The target was peptidyl-prolyl cis-trans isomerase C from Poriferisphaera corsica.

Target sequence: MARAVASHILVSTEAEALELKKEIDAGVSSFADLAKQKSQCPSGRAGGSLGEFGQGDMVPEFDAVVFGDIELGKVSEPVKTQFGYHLLIVEKRIG

Starting minibinder: SSLSRAEFGRLIRSMYGFPVSLEDQRIFRRAFRDFLRANRGRRRLSVRDFVRFAREEYPDSGFDFDFFLDMAEAMQ

Computed backbone of the complex, before any changes:
């Protein structure tokens, strides 16, 4: 049964998500710092940390990226859900 | 504004799986079940009443019910 440890940043627009991704990829800011400053989700106060969860625990669009083939430690492209746009990073996958 | 019980249930269940910790997901789902139980017999329910109820029942949870209120209202 697949499980993962991941974090996310939730913002309202794709443009904002892309802006934040550029800053993280360029090393200007850390993912955790931007989550605290910019994320609309309460998890932002913890650097976007979601802890450990299983496949199917999150909405499908998010789940598909977390349990797909994105490289551990890399910031995703913006992921659209009914809640807005997410940047996510997978710390590890288990199983 | 108020919703039928069926509309309310559909709205709240559509927020299941929102990316928050599993502990927070459990608190949210528990609060939803408790609210429905506390309001058995009511034909109309509101997200605002749900959030007020949840804050009273889970005062020390740290869960951000206001965020979920704003999200739910935006989705209506």
């Amino acid at each position: 049964m697949a499980r993962a440890v991941a974090s996310h940043i939730l913002v309202s627009t794709e443009a904002e998500a892309l802006e934040l991704k550029k800053e993280i990829d360029a090393g200007v800011s850390s993912f955790a710092d931007l989550a605290k400053q910019k994320s609309q989700c309460p998890s932002g106060r913890a650097g976007g940390s979601l802890g450990e969860f299983g496949q199917g625990d999150m909405v499908p669009e998010f789940d598909a990226v977390v349990f797909g083939d994105i490289e551990l430690g890399k910031v995703s492209e913006p992921v659209k859900t009914q809640f807005g746009y997410h940047l996510l990073i997978v710390e590890k996958r288990i199983g | 504004s108020s919703l039928s019980r069926a509309e309310f249930g559909r709205l709240i269940r559509s927020m299941y799986g929102f990316p928050v910790s599993l502990e927070d997901q459990r608190i949210f789902r528990r609060a939803f079940r408790d609210f429905l139980r506390a309001n058995r017999g009511r034909r109309r329910l509101s997200v605002r009443d749900f959030v007020r109820f949840a804050r009273e029942e889970y005062p020390d949870s740290g869960f951000d019910f206001d965020f979920f209120l704003d999200m739910a209202e935006a989705m209506q």

All structures and binding effects described here were inferred by computation, not observed.

The first design changed the binder's tyrosine 16 to phenylalanine and glutamine 25 to glutamate. Tyr16 had grazed the target's Val59, while Gln25 hydrogen-bonded to the backbone of its Asp57. The mutant's predicted binding was greatly diminished, and no reliable complex emerged. A negative charge beside Asp57 may have been unwelcome, but the edits could not be separated here.

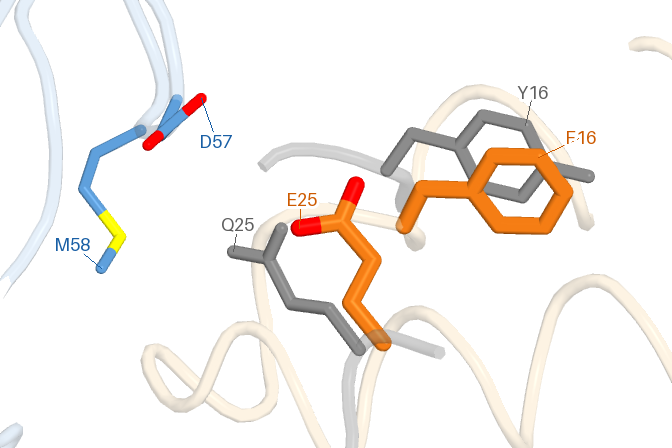
Phe16 and Glu25 overlaid on the earlier pose near Asp57 and Met58, with old side chains gray, new ones orange and target residues blue. The close-ups each come from a single predicted structure, whose polar contacts are dashed; some don't hold up in repeat predictions, and the text doesn't count them.

Next came phenylalanine 67 to leucine, in the binder's fourth helix, where the ring had rested against the target's Leu10, Gln40, Cys41 and Pro42. According to the structural model, this decreased binding. Leu67 lost Leu10, although the binder's Val20 picked up the target's Pro42. The smaller side chain probably could not span the patch.

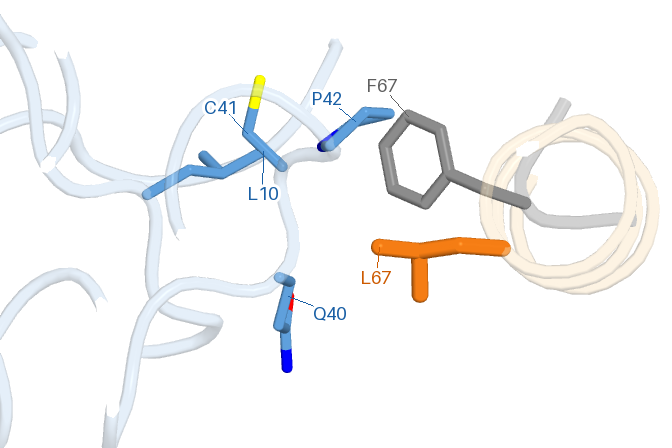
Phenylalanine 67 to leucine, with target Leu10, Gln40, Cys41 and Pro42.

In the same helix, methionine 71 to leucine replaced a side chain lying against the target's Phe83. With this edit, the target was expected to be held about equally tightly. Leu71 kept the contact, suggesting that either nonpolar residue would serve. The starting design remained the running best.

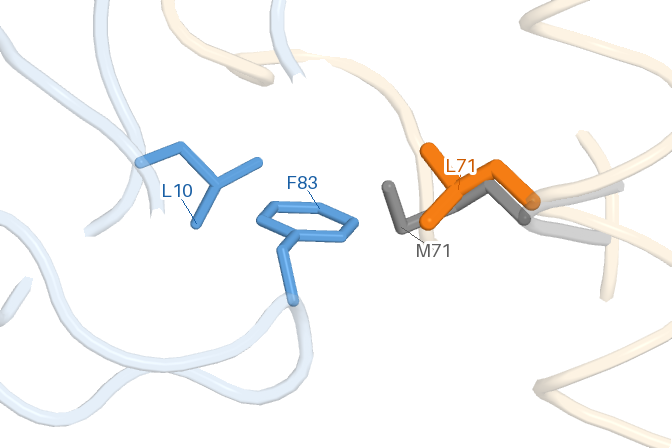
Methionine 71 to leucine, with target Leu10 and Phe83.

In the loop after the binder's first helix, phenylalanine 18 to arginine was paired with proline 19 to glutamate. Phe18 had touched the target's Leu10, Cys41 and Phe83. Pro19 had nestled among its His8, Leu50, Phe62, Phe83 and His86, with a backbone hydrogen bond to His8. Our model suggested that the pair severely hindered recognition. The binder could not be placed dependably, plausibly because charges now faced a largely nonpolar pocket.

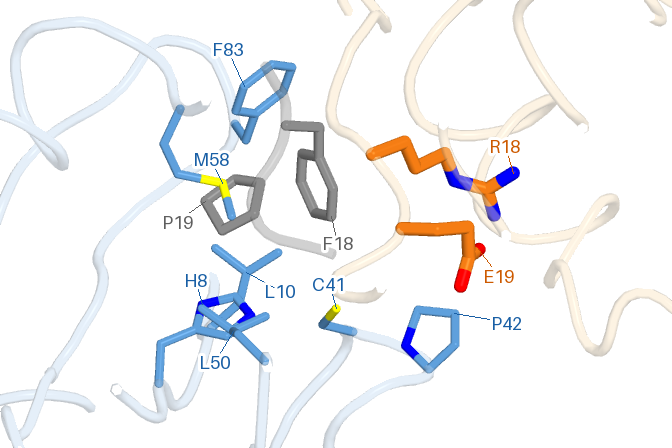
Arg18 and Glu19 overlaid on the earlier pose, near target His8, Leu10, Cys41, Leu50 and Phe83.

Proline 19 to glycine removed the ring from that pocket without adding charge. This made for a far worse predicted binder, with no trustworthy placement. Glycine probably both emptied the pocket and loosened a loop that proline had stiffened.

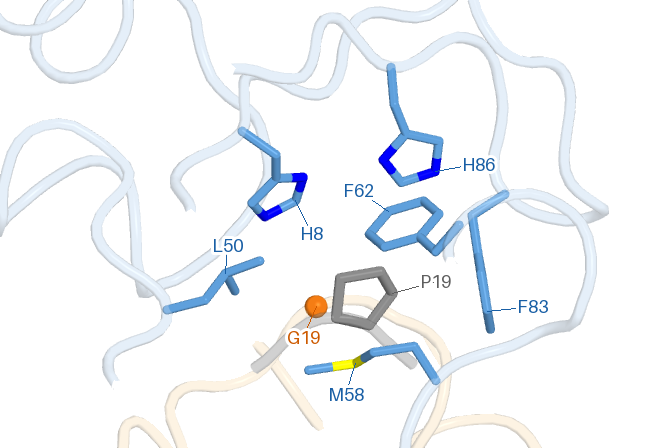
Proline 19 to glycine, with target His8, Leu50, Phe62, Phe83 and His86.

Tyrosine 16 to arginine altered the first-helix residue that only brushed the target's Val59. In the model, the change seemed to hurt badly, leaving no credible complex. So faint a contact did not explain this; an aromatic ring there may have supported the binder's own structure.

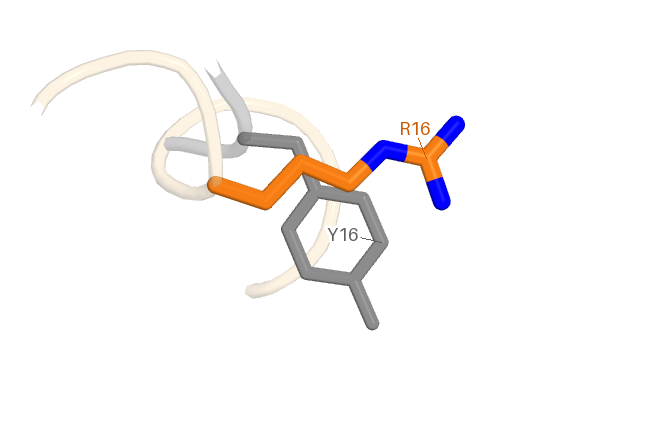
Tyrosine 16 to arginine, overlaid on the earlier pose.

Glutamine 25 to leucine tested the second-helix residue bonded to the backbone of the target's Asp57. The mutant's computed binding was sharply diminished, and its position was uncertain. Leucine's side chain cannot hydrogen-bond, so the glutamine amide likely provided an important anchor.

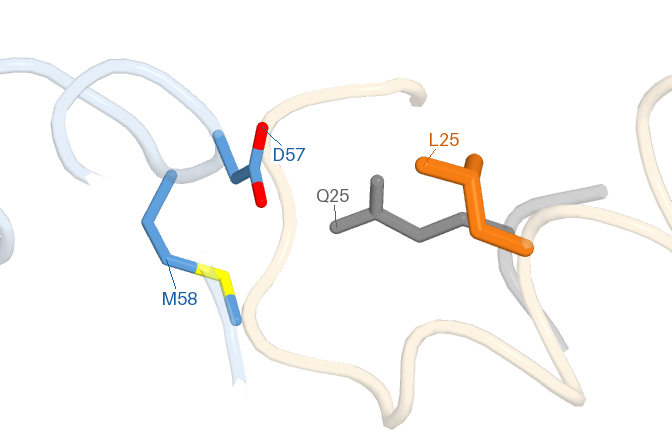
Glutamine 25 to leucine, with target Asp57 and Met58.

Serine 14 to aspartate changed a first-helix residue whose backbone hydrogen-bonded to the target's Gln82. The structural model indicated decreased binding. The bond survived, and the binder's Met15 gained contact with the target's Phe83, so the contacts did not explain the decline.

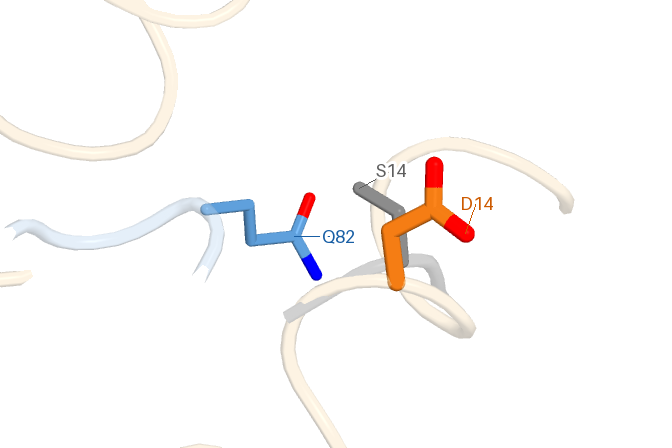
Serine 14 to aspartate, with target Gln82.

Glycine 17 to alanine added a methyl group where the binder's loop formed a backbone-to-backbone hydrogen bond with the target's Val59. With this edit, the target was expected to be held far more weakly. No convincing arrangement was found. The close approach may have left no room for a side chain, or required a turn that favored glycine.

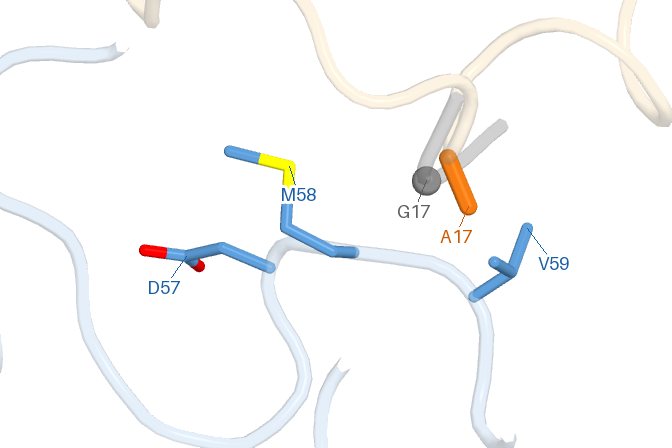
Glycine 17 to alanine, with target Asp57, Met58 and Val59.

Phenylalanine 18 to tyrosine added a hydroxyl to the ring touching the target's Leu10, Cys41 and Phe83. Our model suggested that this hindered recognition. Tyr18 retained the same partners, so the cost may have come from a polar group in nonpolar surroundings.

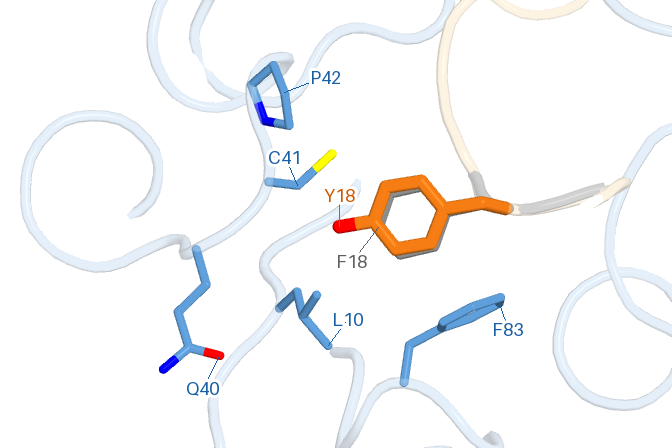
Phenylalanine 18 to tyrosine, with target Leu10, Gln40, Cys41, Pro42 and Phe83.

Phenylalanine 18 to methionine exchanged that same ring for a flexible chain. It made for a better predicted binder and became the running best. Met18 retained only the target's Phe83, while the binder's Pro19 lost its close packing with the target's His8 and Leu50. The thinner contacts did not account for the gain, though a pliable nonpolar chain might have seated the loop with less strain.

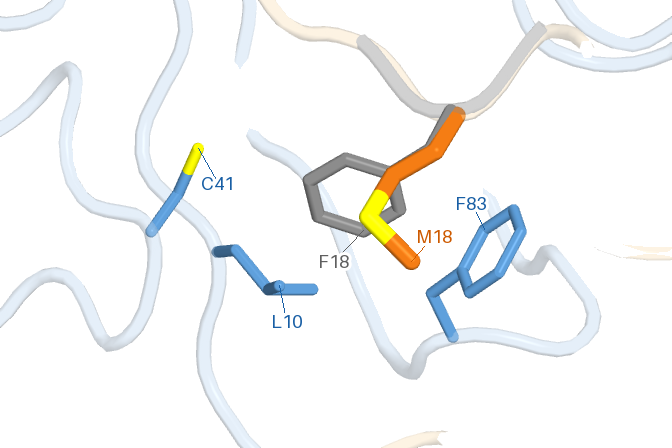
Phenylalanine 18 to methionine, with target Leu10, Cys41 and Phe83.

The next design combined alanine 74 to arginine with methionine 75 to leucine in the fourth helix. Ala74 had lacked a consistent partner, and Met75 had leaned on the target's Gln82. In the model, the change seemed to help, and both edits joined Met18 in the running best. Arg74 hydrogen-bonded to the target's Gln40, and Leu75 reached Phe83 as well as Gln82. The added polar link, the wider packing or both could have been responsible.

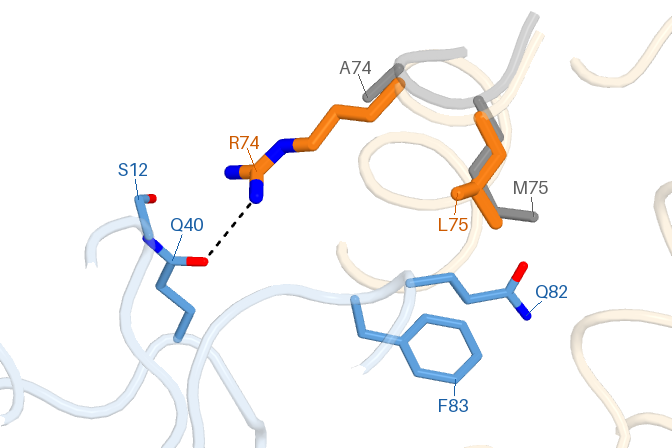
Alanine 74 to arginine and methionine 75 to leucine, with target Ser12, Gln40, Gln82 and Phe83.

Serine 14 to threonine came with tyrosine 16 to tryptophan. Ser14 had kept its backbone bond to the target's Gln82, while Tyr16 now skimmed the target's Asp57. The mutant's predicted binding was diminished. Both contacts persisted, and the binder's Pro19 regained its packing against the target's His8. Extra bulk at either position was a possible cause, but the contacts showed none.

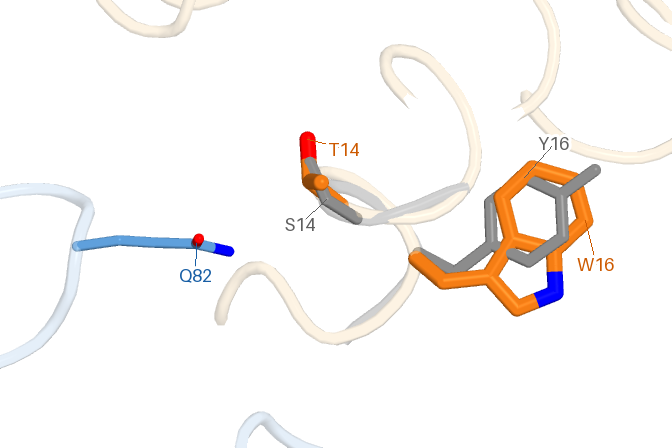
Serine 14 to threonine and tyrosine 16 to tryptophan, with target Gln82.

Serine 14 to asparagine was then joined by valine 20 to phenylalanine. Ser14 had bonded to the target's Gln82, and Val20, in the loop, had lightly touched its Cys41, Leu50 and Met58. According to the structural model, binding decreased greatly. Asn14 lost the bond, and Phe20 only grazed Leu50 and Met58. The binder's Met18 gained the target's Cys41, and Pro19 regained His8 and Leu50. However, the binder's Leu22 left the target's Phe53 and Asp57, and Gln25 lost its bond. The larger residues may together have displaced the second helix.

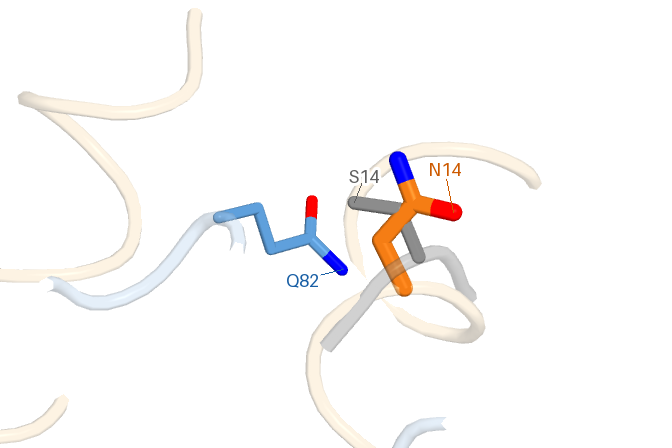
Serine 14 to asparagine, with target Gln82.

Methionine 18 to arginine replaced the loop residue resting on the target's Phe83. With this edit, the target was expected to be held much more weakly, and no reliable complex formed. Like the tyrosine result, this suggested that the site favored nonpolar side chains.

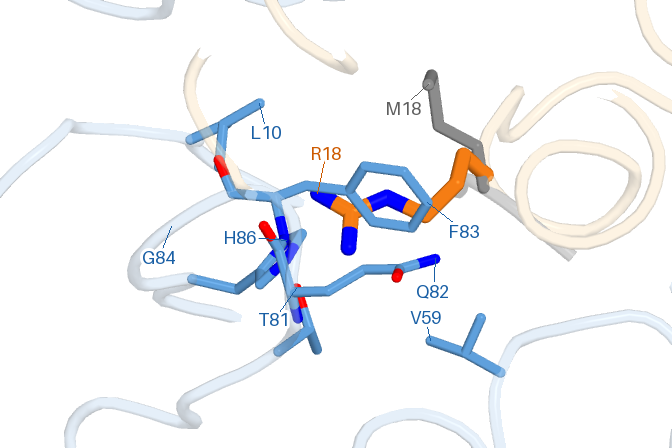
Methionine 18 to arginine overlaid on the earlier pose, near target Leu10, Val59, Phe83 and His86.

Tyrosine 16 to phenylalanine, now made alone, removed the hydroxyl from a residue just brushing the target's Asp57. Our model suggested enhanced recognition, and the edit entered the running best. Phe16 touched Asp57 just as faintly, so any benefit may have come from packing within the binder. This cast suspicion on Glu25 in the first design, although the surrounding sequence had since changed.

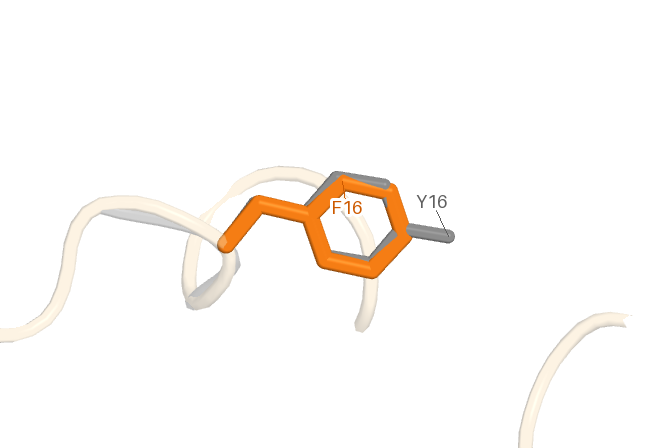
Tyrosine 16 to phenylalanine in close-up.

Aspartate 70 to arginine and methionine 71 to arginine were made together in the fourth helix. Asp70 had no regular partner, while Met71 lay against the target's Phe83. The pair made for a far worse predicted binder. Arg70 found no partner either. Arg71 touched the target's Gln40 and Phe83, hydrogen-bonding to the former and to the latter's backbone, but the binder's Leu75 lost Phe83. The new bonds perhaps could not offset disturbed packing and positive charges crowded near the binder's Arg74.

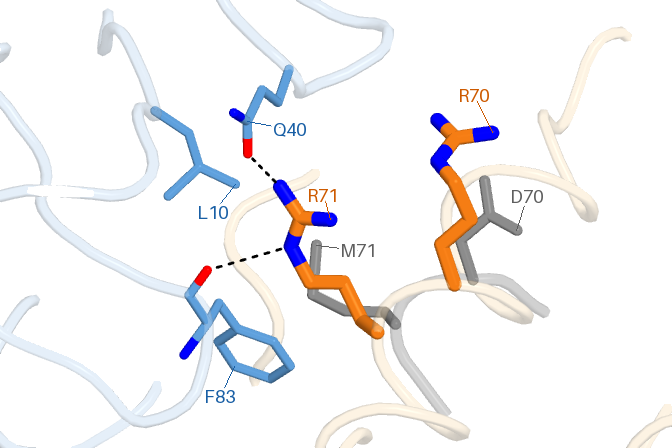
Aspartate 70 to arginine and methionine 71 to arginine, with target Leu10, Gln40 and Phe83.

Leucine 22 to phenylalanine accompanied phenylalanine 67 to tyrosine. Leu22 had sat against the target's Phe53 and Asp57, and Phe67 against its Leu10, Gln40, Cys41 and Pro42. In the model, the change seemed to hurt greatly. Tyr67 kept those partners, but Phe22 only skimmed the target's Leu50 and Glu52, and the binder's Gln25 lost its bond. This hinted at a displaced second helix, although neither edit was tested alone.

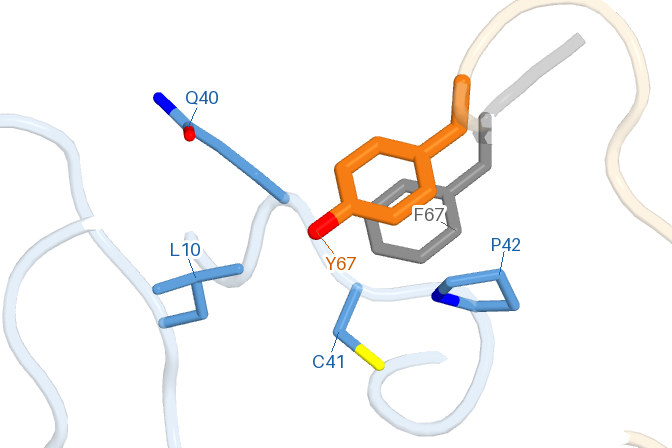
Phenylalanine 67 to tyrosine, with target Leu10, Gln40, Cys41 and Pro42.

Serine 14 to histidine again changed the residue whose backbone bonded to the target's Gln82. The mutant's predicted binding was diminished. His14 kept that bond and added both packing and further hydrogen bonding with Gln82. The contacts did not explain the loss, though every larger residue tried here had appeared in a poorer design.

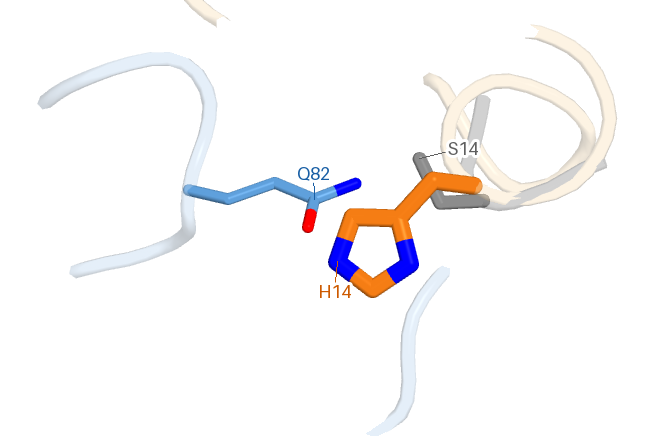
Serine 14 to histidine, with target Gln82.

The best design overall carried phenylalanine 18 to methionine, alanine 74 to arginine, methionine 75 to leucine and tyrosine 16 to phenylalanine. It was predicted to bind far better than the start, with a confidently modelled interface.

Final sequence: SSLSRAEFGRLIRSMFGMPVSLEDQRIFRRAFRDFLRANRGRRRLSVRDFVRFAREEYPDSGFDFDFFLDMAERLQ

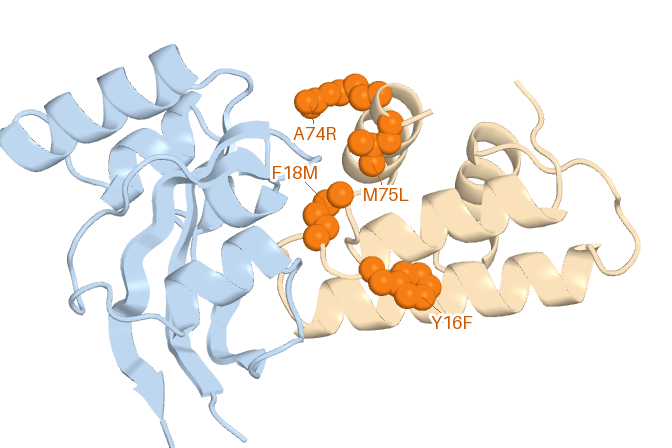
The final complex, with the target pale blue, the binder pale orange and side chains that differ from the start as orange spheres.

For this target, the predictions favored a binder loop with Gly17 against the target's Val59 backbone, flexible nonpolar Met18 against its Phe83, and Pro19 among its His8, Phe62, Phe83 and His86. Just before the loop, they preferred small Ser14 and aromatic, hydroxyl-free Phe16. The binder's nonpolar Met15, Met71 and Leu75 also surrounded Phe83, with leucine acceptable at 71. Arg74 was favored together with Leu75, though its bond to the target's Gln40 was not a steady feature of the final model.

On the flanks, the preferred designs kept Leu22 against the target's Phe53 and Asp57, the Gln25 amide bonded to the Asp57 backbone, and the Phe67 ring across the target's Leu10, Gln40, Cys41 and Pro42. The binder's Asp64, never edited, formed a salt bridge with the target's Arg45. The predictions argued against replacing Gly17, Pro19 or Gln25, enlarging Ser14, shrinking Phe67, or placing arginine at 16 or a polar group at 18. Paired edits also warned, less directly, against bulky rings at 20 and 22 and arginines at 70 and 71.